# Mutations in a minibinder against a nuclear transport factor 2 family protein

The target is a bacterial nuclear transport factor 2 family protein.

Target sequence: MRKLALLLVTLTLTVSAFAESPEDAIRSLVTKQAEAWNRGDLEGFMDGYLNSDELVFTSSSRVRRGWRVTRDAYQKRYGAAKETMGTLAFSKLEVHPLGPDAAWVLGRWDLAEPKESSGGIFTLVLQRLDGKWLIVHDHTSADPSE

Starting binder sequence: QSPADEGLTPAERLYHALHREAYNTLQGSPKGSPEAIAASRMLDLLVELRKAAAEEDDYYDIPQ

Folding the sequences together gives this model.
């Protein structure tokens, strides 16, 4: 009885220790996006976004609506290969939960390309949908050139 | 044509193919070699071409 109860408590604690908080899940999502980008995997980068016509991506004065439109814009600008997409880094991530199923994120991006280095800030809005965190809104800006 | 190139115009496919080739040549050649110099100049020209195209086609206007 005591040995079985100790085993059950130990198993319960082990399972609980692997449970992922919303912040950890969101940081993992963003980290996996950069990893996919850096191996030239645009589809893997796009997997962080809601695959729906309801996705909104804004930059400068441009509003893009839809996962496909957003993916196509990235592909046209950067291609879909390690040799063309550069090296992406995220930093200064702030994860701000808005309850159990919503959050916003503030962060910085930096991209190193052979002839250009660029960077800026982004604001993401995320929803937890069917147990999965997805970016439903992205506003990304770029620092001034030079 | 690979799945990564699907949905690109012929000009966009050529642009990225040249970028891949120039990048690989630059990375695989000794610094200062004729191959490295040519690859580096090709990358410079590709940046100029992209910026000119962005002025005519907003579709290229997406930051990371």
């Amino acid at each position: 009885m005591r040995k079985l109860a100790l085993l059950l408590v130990t198993l319960t604690l082990t399972v609980s220790a692997f449970a992922e908080s919303p912040e950890d899940a969101i940081r993992s999502l963003v980290t996996k996006q950069a990893e996919a980008w850096n191996r030239g995997d645009l589809e893997g980068f796009m997997d962080g976004y809601l695959n729906s016509d309801e996705l909104v991506f804004t930059s400068s004065s441009r509003v893009r609506r839809g996962w496909r439109v957003t993916r196509d814009a990235y592909q046209k600008r950067y291609g879909a290969a390690k040799e063309t997409m550069g090296t992406l880094a995220f930093s200064k991530l702030e994860v701000h939960p808005l309850g159990p199923d919503a959050a916003w994120v503030l962060g910085r991006w930096d991209l190193a390309e052979p002839k250009e280095s660029s960077g800026g800030i982004f604001t993401l809005v995320l929803q937890r949908l069917d147990g999965k965190w997805l970016i439903v809104h992205d506003h990304t800006s770029a620092d001034p050139s030079e | 044509q690979s799945p990564a190139d699907e949905g690109l115009t012929p000009a966009e496919r050529l642009y990225h193919a040249l970028h891949r080739e120039a990048y690989n040549t630059l990375q695989g050649s000794p610094k200062g070699s004729p191959e490295a110099i040519a690859a580096s100049r090709m990358l410079d020209l590709l940046v100029e071409l992209r910026k000119a195209a962005a002025e005519e086609d907003d579709y290229y206007d997406i930051p990371q």

All structures and binding outcomes described here are computed predictions, and none has been measured in an assay.

1. The first design introduces D5Y/L8R into the binder's N-terminal loop, where Asp5 grazes target Gln75 and Leu8 rests against target Gln75 and Lys76. The predicted interaction with the target suffers greatly, and the starting design remains the running best. The variant cannot be placed reliably on the target. Arg8 may be repelled by Lys76, but its effect cannot be separated from that of Tyr5.

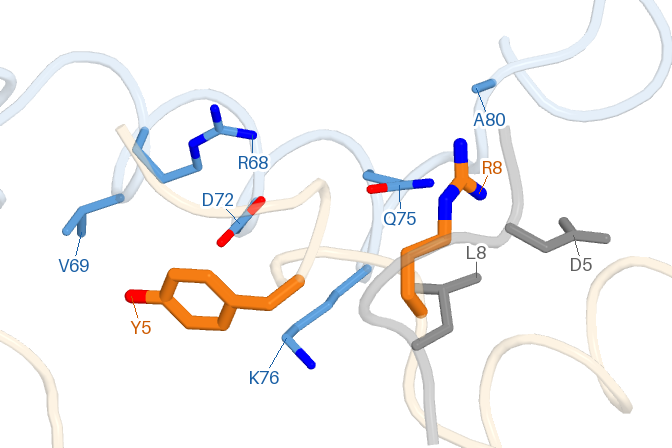
D5Y/L8R is overlaid on the earlier pose near target Gln75 and Lys76, with old side chains gray, new ones orange and target residues blue. Only one of the repeated predictions is pictured each time, with dashes for its possible hydrogen bonds; the description keeps to bonds found in a majority of the models.

2. Y59D replaces a tyrosine in the binder's C-terminal tail that lies against target Lys76. With this mutation, the complex is expected to be more stable, and the design becomes the running best. Asp59 forms salt bridges with target Arg62, Arg64 and Lys76 and contacts Ala73. A carboxylate probably suits this cluster of positive charges better than an aromatic ring does.

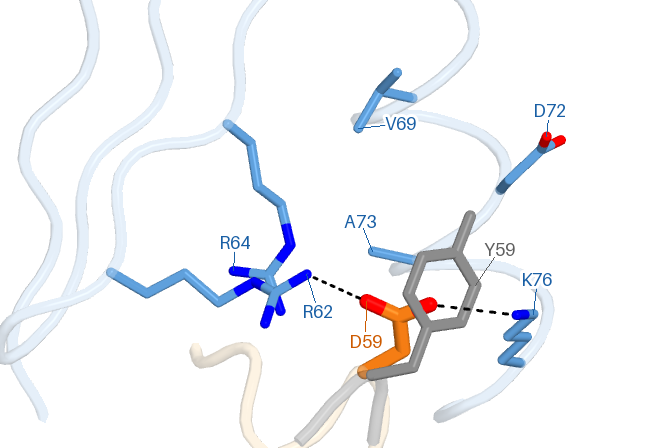
Y59D is shown with target Arg62, Arg64, Ala73 and Lys76.

3. D44S alters binder helix 2, where Asp44 lies against target Lys115 and forms a salt bridge with it. The mutation severely impairs predicted binding and is dropped. No dependable binding mode emerges. Serine is shorter and uncharged, so the loss of the ion pair is the likely cause.

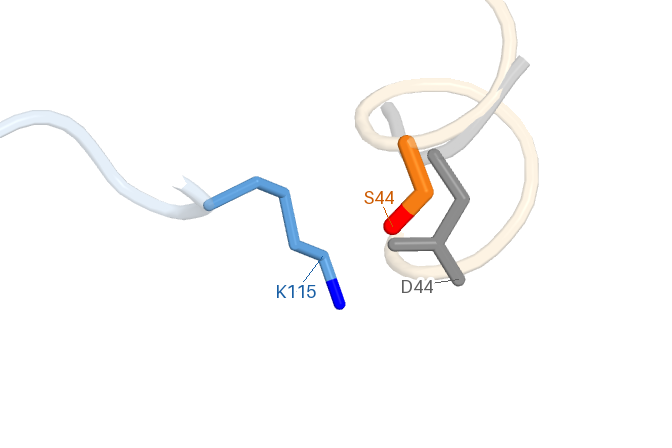
D44S is overlaid on the earlier pose beside target Lys115.

4. V47K/D59E changes binder Val47, which touches target Lys115 and Glu116 from helix 2, and lengthens Asp59, the partner of target Arg62, Arg64 and Lys76. The modelled interaction suffers badly, and neither mutation is kept. The binder's position is too uncertain to assign contacts. Lys47 could repel Lys115, and Glu59 could hold its charge in a less useful place, but either might be responsible.

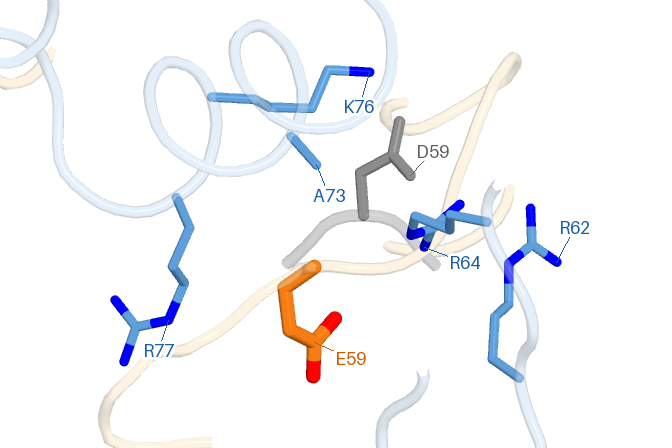
D59E is shown among target Arg62, Arg64, Lys76 and Arg77.

5. D59Q puts a neutral amide in place of the binder aspartate that bridges to target Arg62, Arg64 and Lys76. Assuming the binder acquires it, the complex is predicted to be less stable, so Asp59 stays. Gln59 makes no persistent contact with the target, although binder Asp61 picks up a salt bridge to Arg62. Since aspartate outperforms both glutamine and tyrosine, negative charge appears to matter here.

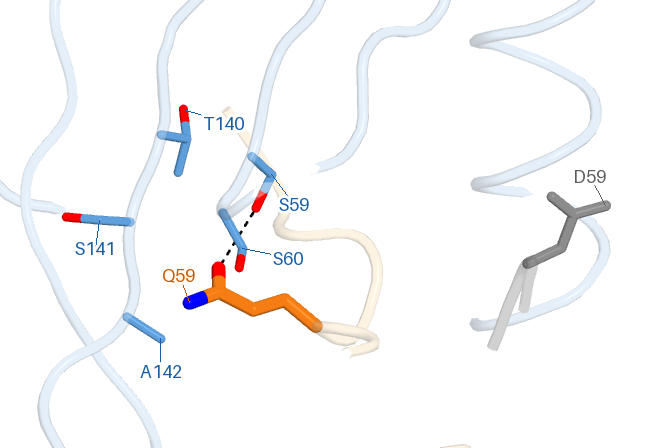
D59Q is shown with the old binder laid onto the new pose, near target Ser59, Ser60, Thr140 and Ala142.

6. In R50H/Y60E, the first mutation removes a helix 2 arginine that pairs with target Glu116 while lying against the like-charged target Arg77. The second removes a tail tyrosine that touches target Lys76. Together they greatly weaken computed binding and are discarded. The prediction does not settle on a bound arrangement. Losing the salt bridge, the aromatic packing or both may outweigh any relief of repulsion from Arg77.

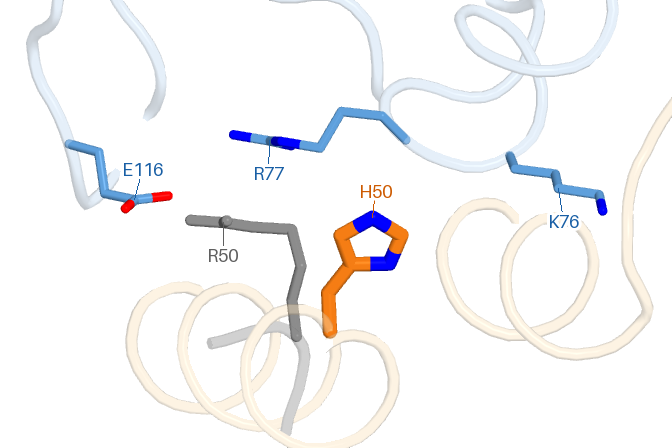
R50H is overlaid on the earlier pose with target Lys76, Arg77 and Glu116.

7. V47Y/I62M replaces binder Val47, next to target Lys115 and Glu116, and tail residue Ile62, which nestles among target Phe57, Arg64, Ala73, Tyr74 and Arg77. The predicted interaction suffers, leaving the running best unchanged. The binder shifts: Tyr47 keeps the valine's partners and reaches target Glu113, while Met62 finds no lasting contact. Flexible methionine may anchor the tail less well than branched isoleucine, though the larger Tyr47 could also drive the shift.

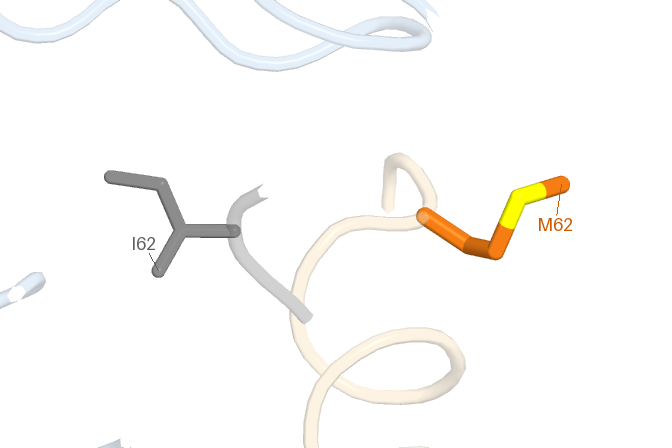
I62M is shown with the old binder laid onto the new pose, with no target residue near enough to draw.

8. L43E puts a charge on binder helix 2 where Leu43 sits against target Pro114 and Lys115. The resulting complex is expected to be far less stable, and Leu43 is retained. The variant has no well-defined position on the target. Despite the nearby positive charge, this spot seems to favor nonpolar contact with the proline ring and the hydrocarbon part of the lysine.

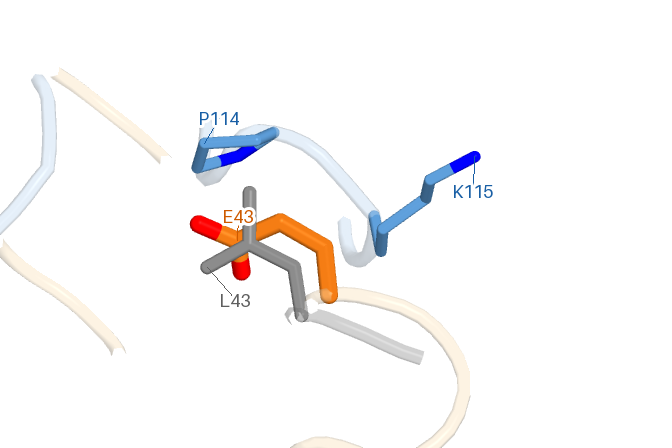
L43E is shown beside target Pro114 and Lys115.

9. V47K/D59T again replaces the binder valine beside target Lys115 and Glu116, this time with threonine substituting for the aspartate that faces target Arg62, Arg64 and Lys76. The pair sharply reduces predicted binding and is not carried forward. No trustworthy contacts can be assigned. Threonine cannot form the aspartate's salt bridges, and Lys47, shared with design 4, is also suspect, although it is not tested alone.

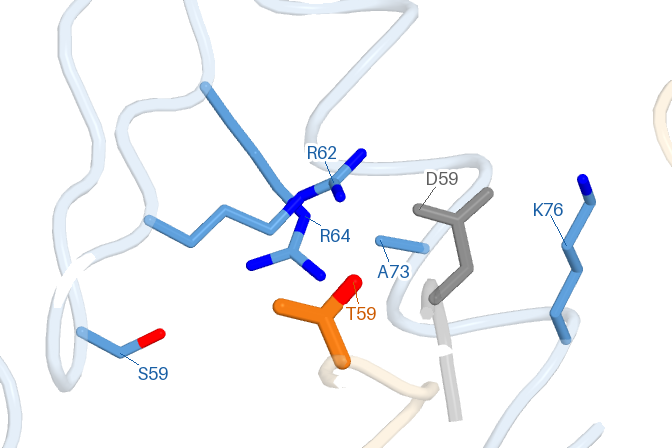
D59T is overlaid on the earlier pose near target Arg62, Arg64 and Lys76.

10. E6M/P63A alters both ends of the binder. Glu6 only brushes target Gln75, whereas Pro63 lies against target Ser59, Trp109, Thr140 and Ser141. The computed interaction suffers heavily, and the design is set aside. Met6 skims target Arg71, Asp72 and Gln75, and Ala63 makes only faint contact with target Trp109 and Ala142. Reduced packing at position 63 is a plausible cause, though a contribution from Met6 is not excluded.

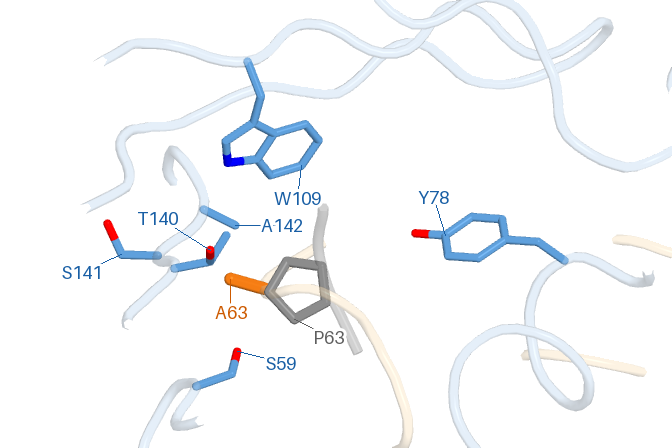
P63A is shown with target Ser59, Trp109, Thr140, Ser141 and Ala142.

11. D44R reverses the charge of the helix 2 residue that pairs with target Lys115. If the binder takes this mutation, the complex is predicted to be much less stable, so Asp44 remains. No reliable bound structure is obtained. Arginine would turn attraction into repulsion, and together with D44S the result suggests that the interface depends on this salt bridge.

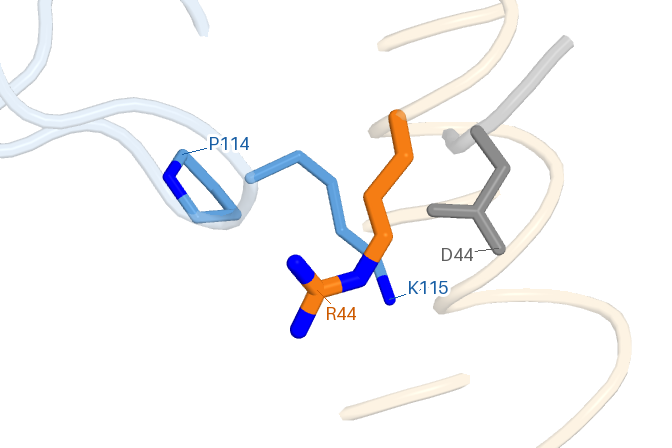
D44R is overlaid on the earlier pose beside target Pro114 and Lys115.

12. A4W/H16L changes binder Ala4, a loop residue that touches target Ala80 and hydrogen-bonds through its backbone to target Gln75. It also replaces His16 on helix 1, which hydrogen-bonds to the target backbone at Gln75 and Lys76 and contacts Tyr78 and Gly79. The mutations strongly impair modelled binding and are dropped. Trp4 has no consistent partner, and Leu16 touches target Gly79 and Thr84. Leucine's side chain cannot replace the hydrogen bonds, which may explain the loss, as may the bulk of Trp4.

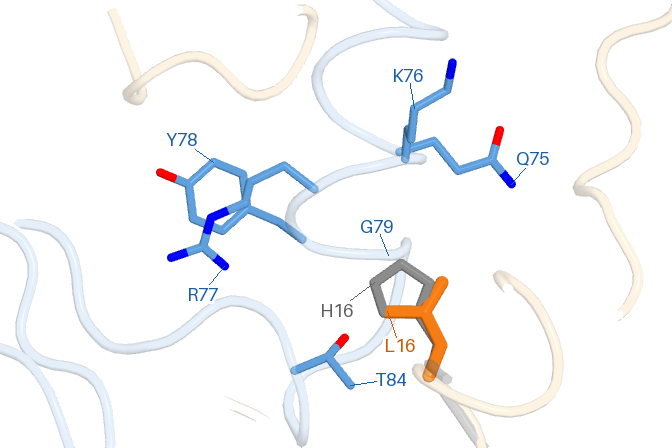
H16L is shown with target Gln75, Lys76, Tyr78, Gly79 and Thr84.

13. H19Y/P63F replaces His19 on binder helix 1, which hydrogen-bonds to the backbone of target Glu83 and touches Thr84, and binder Pro63, which rests on target Ser59, Trp109, Thr140 and Ser141. The predicted interaction benefits greatly, and both mutations join Y59D in the running best. Tyr19 lies against Glu83 and Thr84, while Phe63 settles among target Trp37, Tyr74, Tyr78, Trp109 and Leu111. The backbones of binder Asp61 and Ile62 also gain hydrogen bonds to target Ser59. Burying a phenyl ring in this largely aromatic pocket is a likely benefit, but the gain cannot be assigned to either mutation alone.

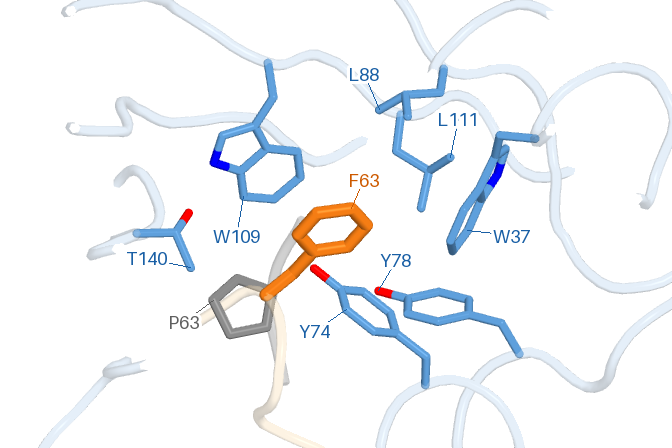
P63F is shown among target Trp37, Tyr74, Tyr78, Trp109 and Leu111.

14. R50Y/D57E changes binder Arg50, which pairs with target Glu116 and lies along Arg77, and tail residue Asp57, which in the running best pairs with target Lys76. With both mutations, the complex is expected to be far less stable, and neither is kept. Tyr50 still contacts Arg77 but loses Glu116, and Glu57 does not steadily engage the target. Either lost salt bridge could account for the result.

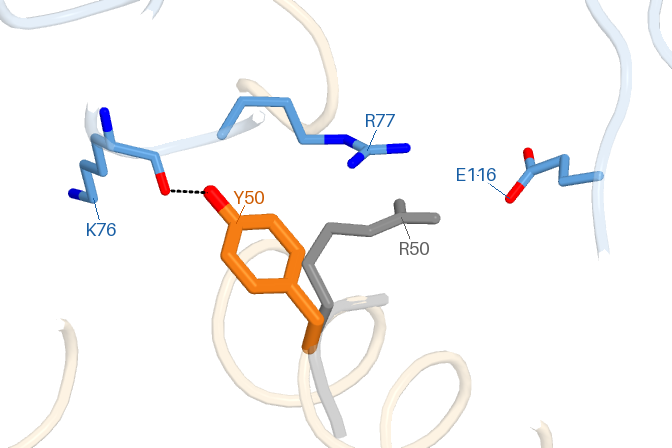
R50Y is shown with target Lys76, Arg77 and Glu116.

15. E12A/Y23H alters binder helix 1, where Glu12 lies against target Lys76 and Tyr23 against target Glu83 and Pro114. The pair greatly impairs predicted binding, so the running best stands. Where the variant would sit on the target is unresolved. Both replacements are smaller, and alanine also removes a negative charge near Lys76, so either may loosen the helix's hold.

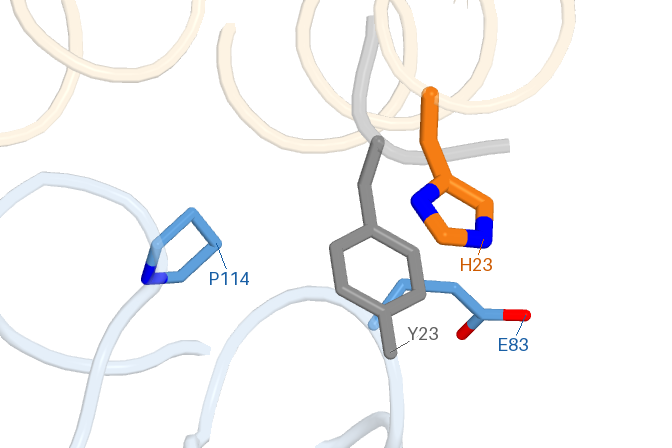
Y23H is overlaid on the earlier pose near target Glu83 and Pro114.

16. Y19F removes the hydroxyl from binder Tyr19, which contacts target Glu83 and Thr84. The modelled interaction suffers, and tyrosine is retained. Phe19 keeps both partners and adds target Pro114, so its own contacts do not explain the decline. Elsewhere, binder Gln64 loses a backbone hydrogen bond to target Ala142. The hydroxyl may suit the polar surroundings of position 19, although no hydrogen bond from it to the target is seen.

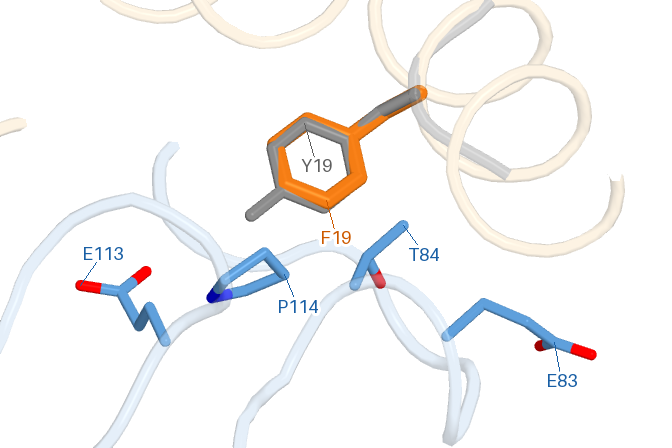
Y19F is shown with target Glu83, Thr84, Glu113 and Pro114.

The best design overall is design 13, which carries H19Y/Y59D/P63F. It is predicted to bind far better than the starting design, and its interface is modelled with confidence.

Final binder sequence: QSPADEGLTPAERLYHALYREAYNTLQGSPKGSPEAIAASRMLDLLVELRKAAAEEDDDYDIFQ

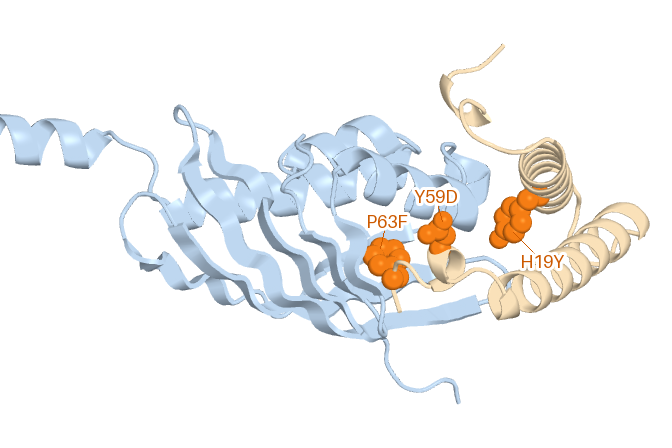
The whole final complex is shown with the target pale blue, the binder pale orange and the side chains that differ from the start as orange spheres.

The predictions favor a binder whose tail combines acidic residues with hydrophobic anchors. Aspartate at position 59, alongside Asp57 and Asp58, complements the basic patch of target Arg62, Arg64 and Lys76, and Y59D is the only improvement traced to a single mutation. Binder Ile62 fits against target Phe57, Ala73 and Tyr74, and Phe63 occupies the pocket lined by target Trp37, Tyr74, Tyr78, Trp109 and Leu111.

On helix 2, the predictions favor nonpolar Leu43 and acidic Asp44 against target Lys115. On helix 1, they prefer tyrosine to phenylalanine at position 19. Designs with paired mutations give less direct support for keeping binder His16 as a hydrogen-bond partner for the target backbone, Tyr23 as an aromatic contact for target Pro114, a small nonpolar Val47, and Arg50 as the partner of target Glu116. The changes to avoid, according to the predictions, are removing the negative charge at binder position 44 or 59, reversing it at 44 and placing glutamate at 43. With less certainty, they also disfavor lysine at 47, methionine at 62 and alanine at 63.